How can a small protein grip a surface that combines an exposed strand edge, greasy helical faces and scattered charges? It must satisfy backbone hydrogen bonds, cover nonpolar side chains and accommodate charged ones, all from one fold. Here the target is the proteolytic subunit of an ATP-dependent Clp protease from unclassified Phycodnaviridae, and the binder is a 92-residue minibinder.

Target: MSDDECMIESYDNSRVIGNEIIYFGEISESNILDFLERFKRLENELLKKALEHDGSKPTIKVIINSAGGDLFAGIAAMNILEKSKVKIITEAQGECCSAATFLLLAGSERRMGESAFVLIHQIASGEFWGKFEELKNEFKCCSKLMSHIKDIYRSRTTIPDRMFKKMMKKDIYVNSKECIKYGIVHEIA

Starting binder: GLRITIEADKSSDSLEEAREMIRLIKDYAKENNAPEITVEESEDDEEITYRMRMTMNDLSDVAQYIEDKGFNELAELILFVIFMLLMEQNNQ

Predicted starting complex, target first:
């Protein structure tokens, strides 16, 4: 086997190019862990470079195309990026759905491609089974989480409460002009 | 569409609350001419099983209807079912 086969990069959901990180695909615990490792390495490199030159605040851009995935992985990425000492720009290209919207919301400046879409929620079909008594108990345990999810969007966007309820319950594609209107992004990229 | 199965233990203190939730869902379907909403029930000696079919929009509107009727805790349980459906879809 040649060394060229060993040097072929595996398929990763994120890649670093200069000061940009491209994130394409599922929001999963493993994909987010890999992304955060790359982010921390780039962050450290840029912060060191800034200290050696003029102390200006460096910038990392995160480019997103994702149908979503693991809710908590998305929230964890958002929290970590928001605490960063570098300026974070996030940019949706293609789609940015569900858990992926938390990655978009992490940016202090948020952008999207003119033809990109945001979808806060996607449920076209599904099955649910549960015992009524257990639902009551689980609801009590989860009510703070449900409220916290709402607060993440409320504190970071200007989506009206009635529209947010619709976006959480229906497959409503939000185009780039609407995303600006609702404060989901700040400008078109 | 959605397929929702709720089982209620006949010996549970919350059995009547489960029946009330189902009644409210049926009332919504009648008042709004939503024939796509179906509720089938079966039971054995220990449990009642409710099998429901509806769209996501229906489930959302049912939650609002139940809240408007003053049954806030039941409406919140419906919203919790919606949340659980979201969590299960996102884990796949």
């Amino acid at each position: 086997m040649s060394d060229d086969e060993c040097m072929i990069e595996s398929y990763d959901n994120s890649r670093v190019i200069g000061n940009e990180i491209i994130y394409f695909g599922e929001i999963s615990e493993s994909n987010i862990l890999d992304f955060l490792e790359r982010f921390k390495r780039l962050e450290n490199e840029l912060l060191k470079k800034a200290l050696e030159h003029d102390g200006s605040k460096p910038t990392i851009k995160v480019i997103i195309n994702s149908a979503g995935g693991d809710l908590f992985a998305g929230i964890a990425a958002m929290n970590i990026l928001e605490k960063s000492k570098v300026k974070i720009i996030t940019e949706a290209q293609g789609e940015c759905c569900s858990a992926a919207t938390f990655l978009l919301l992490a940016g202090s400046e948020r952008r999207m491609g003119e033809s990109a879409f945001v979808l806060i929620h996607q449920i076209a079909s599904g099955e649910f089974w549960g015992k009524f008594e257990e639902l009551k108990n689980e609801f009590k345990c989860c009510s703070k989480l449900m409220s916290h999810i709402k607060d993440i969007y409320r504190s970071r966007t200007t989506i009206p409460d009635r529209m947010f309820k619709k976006m959480m319950k229906k497959d409503i594609y939000v185009n780039s002009k609407e995303c600006i209107k609702y404060g989901i992004v700040h400008e078109i990229a | 569409g959605l397929r929702i199965t709720i089982e209620a233990d006949k010996s549970s203190d919350s059995l009547e609350e489960a029946r009330e939730m189902i009644r409210l869902i049926k009332d919504y379907a009648k008042e709004n001419n939503a024939p796509e909403i179906t509720v089938e029930e079966s039971e054995d000696d220990e449990e009642i099983t409710y099998r429901m079919r509806m769209t996501m929009n229906d489930l959302s509107d049912v939650a609002q209807y139940i809240e408007d009727k003053g049954f806030n805790e039941l409406a919140e349980l419906i919203l919790f079912v919606i949340f659980m459906l979201l969590m299960e879809q996102n884990n796949q």

All structures and binding outcomes here are computer predictions, not measurements. Each mutant is compared with the baseline, the best design so far. Edits are always in the binder, and the residues they contact are the target's.

## Mutant 1

Binder L79, in helix 3, lies against target K169. Is binding worse or better with L79V?

Prediction: Neither, so the baseline stays. Valine only grazes M146 and K169, suggesting that the leucine contact contributes little.

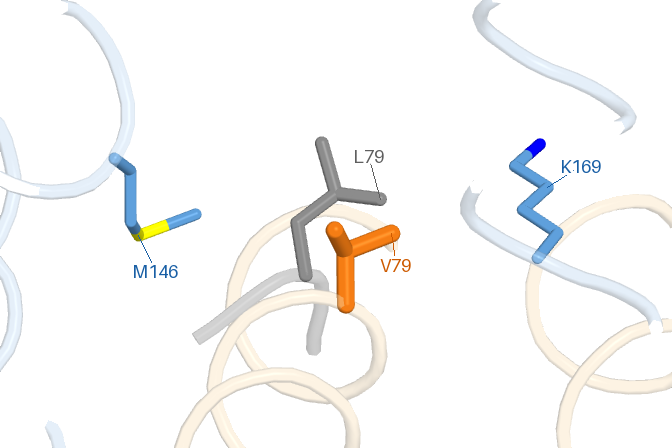
L79V near target M146 and K169, with the old side chain gray, the new one orange and target residues blue. Dashes in these pictures mark polar contacts in a single prediction; a bond that most other predictions lack is treated as absent in the text.

## Mutant 2

In the binder, L2 touches S125 and G126; M56, H121 and I123; E76, F139; and L85, G126 and F128. Could L2F, M56E, E76R and L85D tighten the hold?

Prediction: No, the hold stays similar and the baseline stands. F2 meets I123, A124 and G126, E56 keeps I123, and R76 keeps F139. D85 trades packing for a hydrogen bond to the A124 backbone. Gains and losses may cancel.

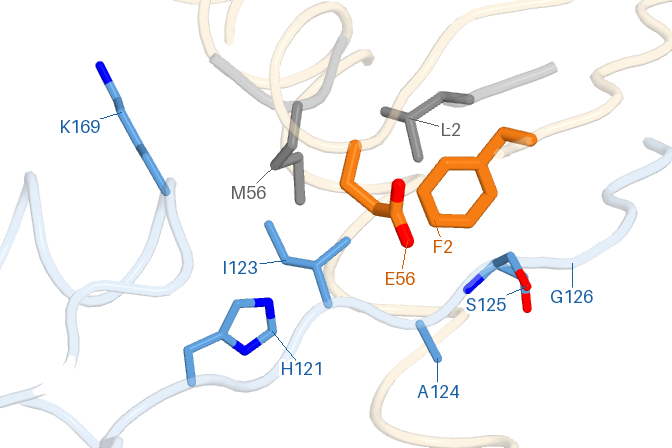
L2F and M56E near target H121 and I123 through G126.

## Mutant 3

Binder A63, in helix 2, has no lasting target contact. Does A63E make a better binder?

Prediction: Yes, and it becomes the baseline. E63 forms a salt bridge with K169, and binder D9 gains one with K131. Placing an acid within reach of a lysine probably explains the gain.

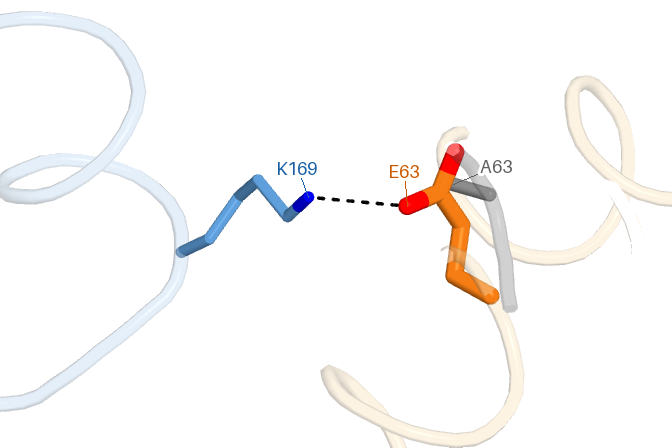
A63E beside target K169.

## Mutant 4

Binder T5 pairs its backbone with F128 and G130 and touches W129. D9 contacts K131 and E133, Q64 hydrogen-bonds to K169, and M87 grazes target L71, F72 and L145. Is binding worse or better with T5F, D9Y, Q64E and M87W?

Prediction: Far worse, and the edits are dropped. No reliable bound arrangement emerges. Three new aromatic side chains may crowd the interface, but none can be singled out.

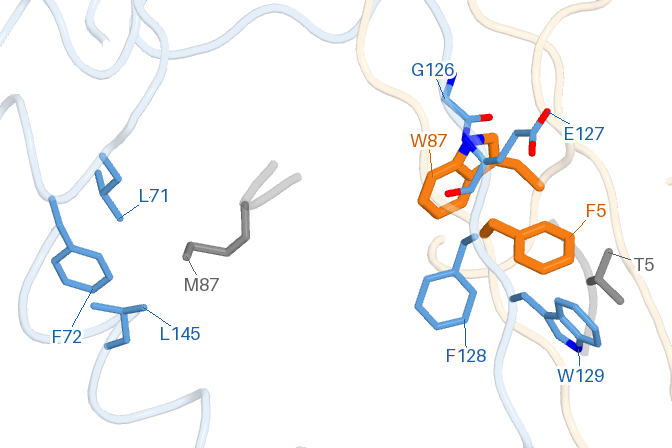
T5F and M87W laid onto the baseline's pose, near target L71, F72, F128 and W129.

## Mutant 5

Binder G1 makes backbone bonds to A124 and G126, D9 contacts K131 and E133, and E76 rests on F139. Could G1A, D9P and E76Q strengthen the grip?

Prediction: No, it is similar, and the baseline remains. A1 keeps the G126 bond and Q76 keeps F139, while P9 makes no lasting contact. The contacts of D9 appear dispensable here.

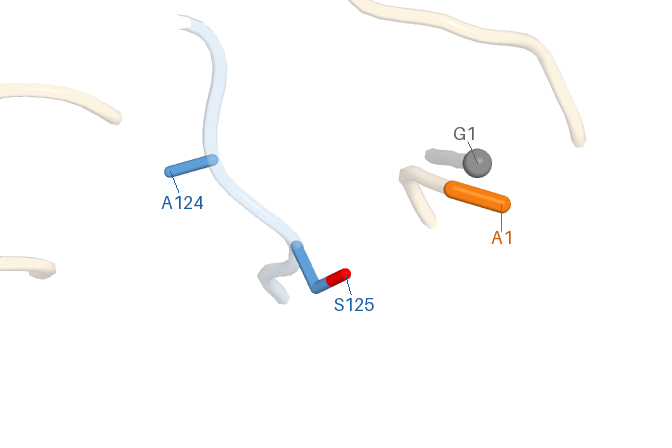
G1A near target A124 and S125.

## Mutant 6

Binder T5 pairs with the target strand, A8 brushes F132 and E133, and F80 nestles among L135, E138, F139 and C142. Do T5Y, A8Y and F80R improve on the baseline?

Prediction: No, this is a far poorer binder, and it is discarded. Its placement is uncertain. Burying arginine in a largely nonpolar patch could be costly, and an aromatic at position 5 again accompanies a large loss.

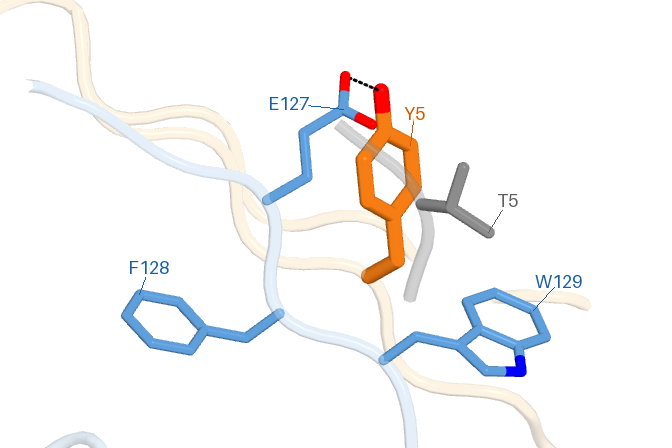
T5Y near target E127, F128 and W129.

## Mutant 7

Binder A18, in helix 1, touches F132, and E76 touches F139. L79 has no persistent contact in this baseline. Is binding worse or better with A18V, E76Q and L79E?

Prediction: Better, and all three carry forward. V18 and Q76 keep the same partners, while E79 lies on M146 and forms a salt bridge with K150. That new charge pair is a plausible cause, though not isolated.

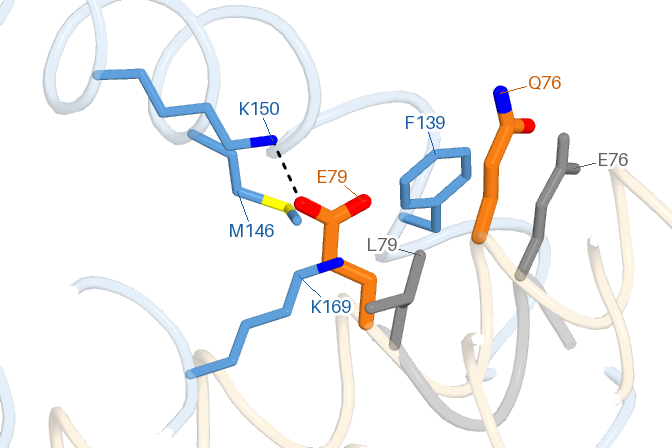
L79E and E76Q near target F139, M146 and K150.

## Mutant 8

Binder D9 contacts K131 but sits near the like-charged E133. M56 and L86 touch H121, and F80 covers the patch from L135 to M146. Could D9S, M56S, F80Y and L86I give a tighter hold?

Prediction: Yes, a tighter hold, making this the baseline. S9 keeps a backbone bond to E133 without the repulsion, and S56 and I86 reach I123. Y80 retains most of the ring's packing and hydrogen-bonds to E138. Tyrosine seems suited to a greasy patch with an acidic rim, although the credit may be shared.

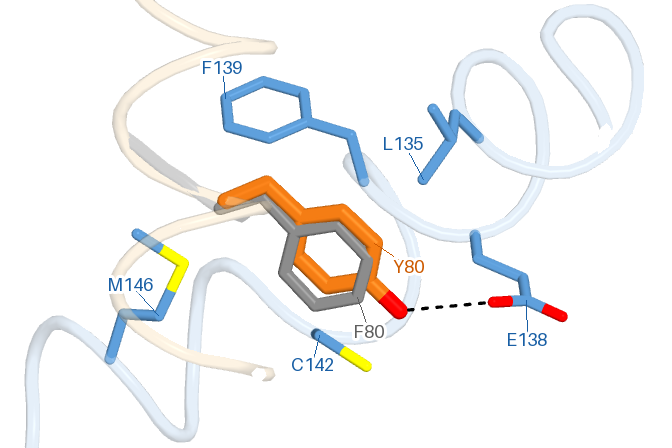
F80Y among target L135, E138, F139, C142 and M146.

## Mutant 9

Binder E67 and E88 only skim K165 and E127, respectively, while Y80 fills its patch and bonds to E138. Do E67S, Y80H and E88R make a better binder?

Prediction: No, a far poorer one, so the baseline stays. H80 keeps only L135 and C142, S67 has no steady partner, and R88 skims E127 and F128. The smaller, more polar ring probably covers the patch poorly.

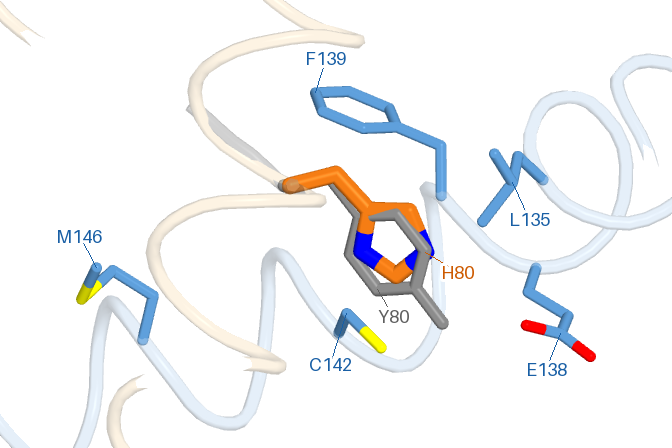
Y80H among target L135, E138, F139 and C142.

## Mutant 10

Binder I82, in helix 3, makes slight contact with H121 and I123. Is binding worse or better with I82R?

Prediction: Neither, and the edit is not kept. R82 bonds to the M168 backbone and lies along K169, but binder N57 loses K170 and D171, perhaps offsetting the gain.

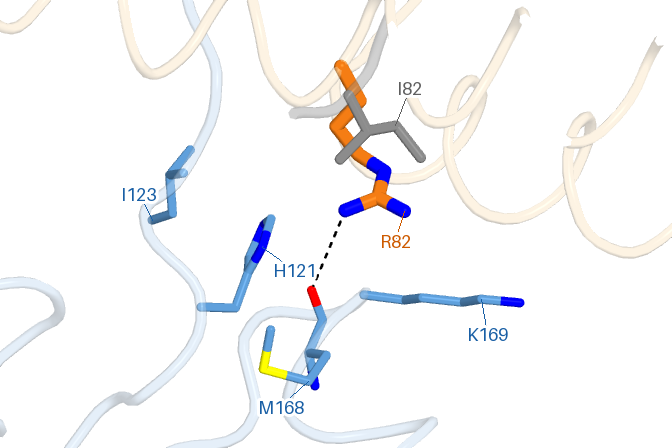
I82R near target H121, I123, M168 and K169.

## Mutant 11

Binder N57 contacts K170 and the D171 backbone, S60 touches K169 and K170, and Y80 bonds to E138. Could N57Q, S60W and Y80L tighten the hold?

Prediction: No, it loosens, and the edits are dropped. Q57 only brushes the lysines, W60 meets M168 and K169, and L80 packs without the E138 bond. Binder E63 gains a salt bridge to K165, but D61 loses its bridge to K170. The lost polar contacts may outweigh the new ones.

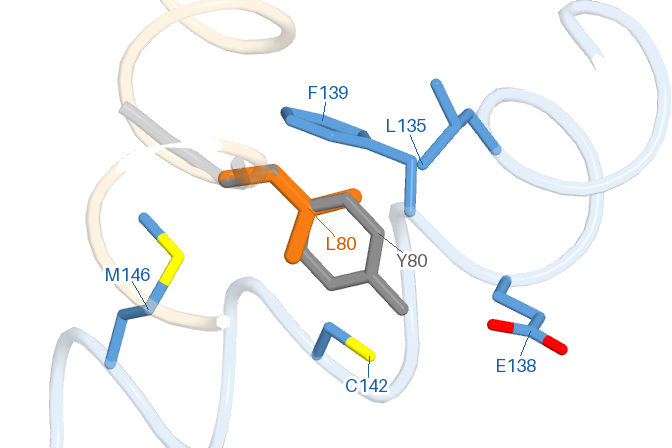
Y80L among target L135, E138, F139, C142 and M146.

## Mutant 12

Binder E7 lies on W129 and pairs its backbone with G130 and F132. S9 bonds to E133, and N90 contacts target G69 and D70. Do E7D, S9M and N90Q improve on the baseline?

Prediction: No, this binder is far poorer and is set aside. It has no dependable pose. Aspartate favors strands less than glutamate and might weaken the pairing, but the cause is unresolved.

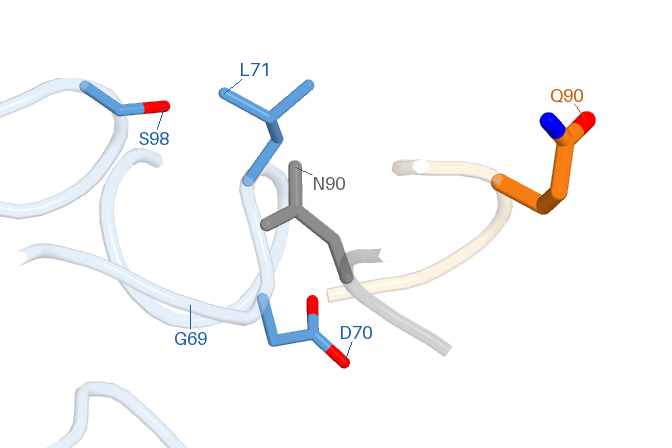
N90Q laid onto the baseline's pose, near target G69, D70 and L71.

## Mutant 13

Binder L2 touches S125 and G126, S9 bonds to E133, and E17 rests on F132 while forming a salt bridge with K136. Is binding worse or better with L2F, S9D and E17S?

Prediction: Far worse, so the baseline stands. The complex cannot be modelled with confidence. Since F2 and D9 each appear in earlier designs that dock, suspicion falls on E17S, whose short side chain is unlikely to reach K136.

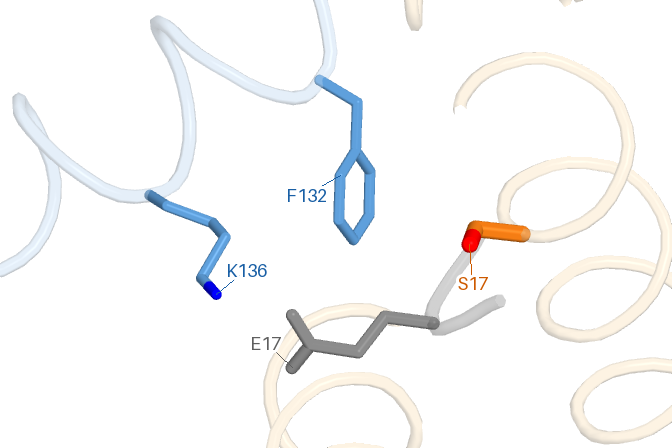
E17S laid onto the baseline's pose, near target F132 and K136.

## Mutant 14

Binder Q76 touches F139, V81 touches F128, and F83 sits against L145, M146 and I149. Could Q76N, V81I and F83Y strengthen the grip?

Prediction: No, it weakens, and the baseline remains. N76 and I81 keep their partners, but Y83 leaves L145 and I149 for H121, retaining M146. Its hydroxyl may be unwelcome in this nonpolar pocket.

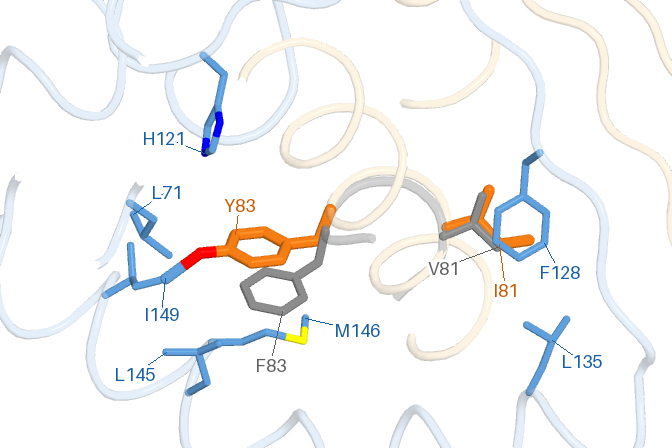
F83Y and V81I near target H121, F128, L145, M146 and I149.

## Mutant 15

Binder S60 touches K169 and K170, V81 touches F128, and I82 grazes H121 and I123. Do S60G, V81I and I82R make a better binder?

Prediction: Yes, and all three join the baseline. G60 makes little contact, I81 stays on F128, and R82 bonds to the M168 backbone. Binder D61 now packs against K170, and Q64 bonds to K169. Because I82R alone is neutral, the gain seems to need the other edits, with glycine perhaps making room for the lysines.

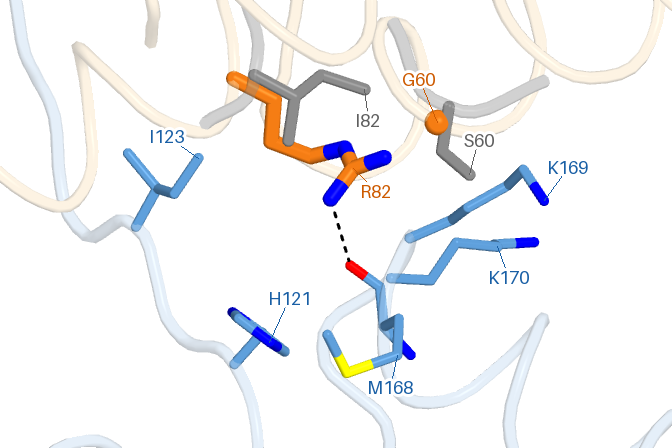
I82R and S60G near target M168, K169 and K170.

## Mutant 16

Binder N57 bonds to the D171 backbone, Q64 to K169, and N90 to the backbone of target G69, while E79 pairs with K150. Is binding worse or better with N57M, Q64N, E79D and N90E?

Prediction: Worse, and the edits are dropped. N64 and D79 keep their partners, but M57 and E90 lose their hydrogen bonds, as does binder R82. New salt bridges from binder E63 and E67 to K169 apparently fail to compensate.

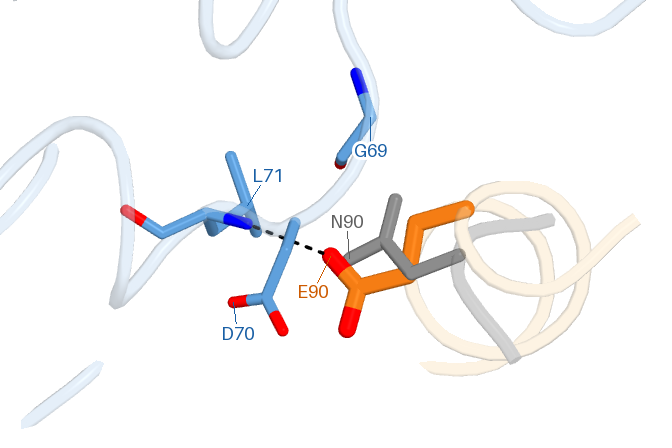
N90E near target G69, D70 and L71.

## Mutant 17

Binder V18 rests on F132. Could V18A give a tighter hold?

Prediction: No, the hold is similar, and valine stays. Alanine still touches F132, though binder S12 loses its bond to E133. This hints that A18V contributes little to the gain in mutant 7.

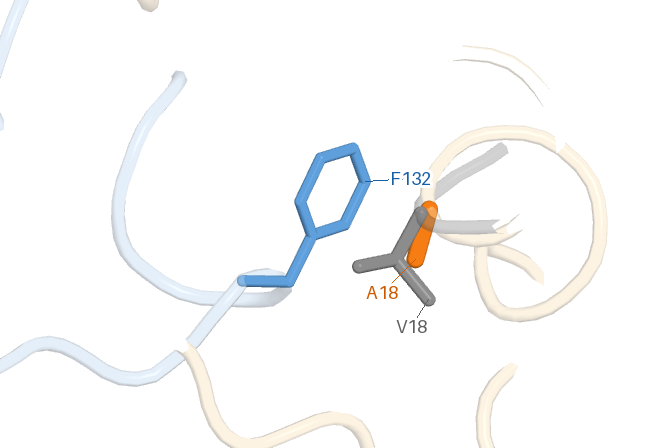
V18A beside target F132.

## Mutant 18

Binder F83 contacts C142, L145, M146 and I149. Does F83V improve on the baseline?

Prediction: No, it is a poorer binder and is not kept. Valine reaches only C142 and M146, and binder Y80 and M87 lose F128 and target L71, respectively. Despite new contacts from binder E17 and E73, the underfilled pocket probably costs more.

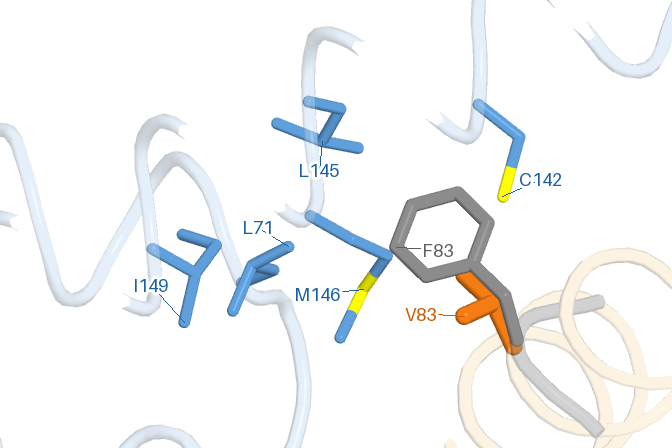
F83V among target C142, L145, M146 and I149.

## What the target wants

The best design is mutant 15, predicted to bind far better than the start. It carries D9S, A18V, M56S, S60G, A63E, E76Q, L79E, F80Y, V81I, I82R and L86I.

Final binder: GLRITIEASKSSDSLEEVREMIRLIKDYAKENNAPEITVEESEDDEEITYRMRMTSNDLGDVEQYIEDKGFNELAQLIEYIRFMLIMEQNNQ

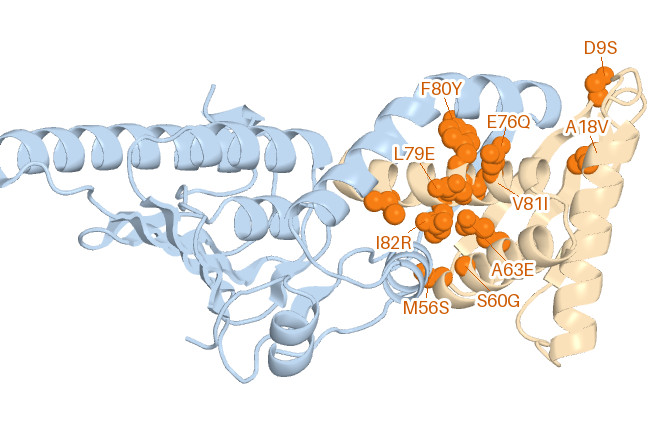
The final complex, with the target pale blue, the binder pale orange and side chains that differ from the start as orange spheres.

The predictions favor a binder strand whose R3, T5 and E7 pair with the target backbone from G126 to F132, with nonpolar side chains covering F128 and F132. On binder helix 3, they favor phenylalanine at 83 for the L145 and I149 pocket, and a large aromatic at 80, where tyrosine also reaches E138.

Around this core, they favor acids at binder 17, 63 and 79, facing K136, K169 and K150. The best design also bonds to the target backbone through N57, R82 and N90. Binder positions 18 and 76 tolerate some variety.

The clearest thing to avoid is shrinking F83. Evidence from combined edits also argues against tyrosine at 83, aromatics at 5, arginine, histidine or leucine at 80, and shortening binder E7 or E17.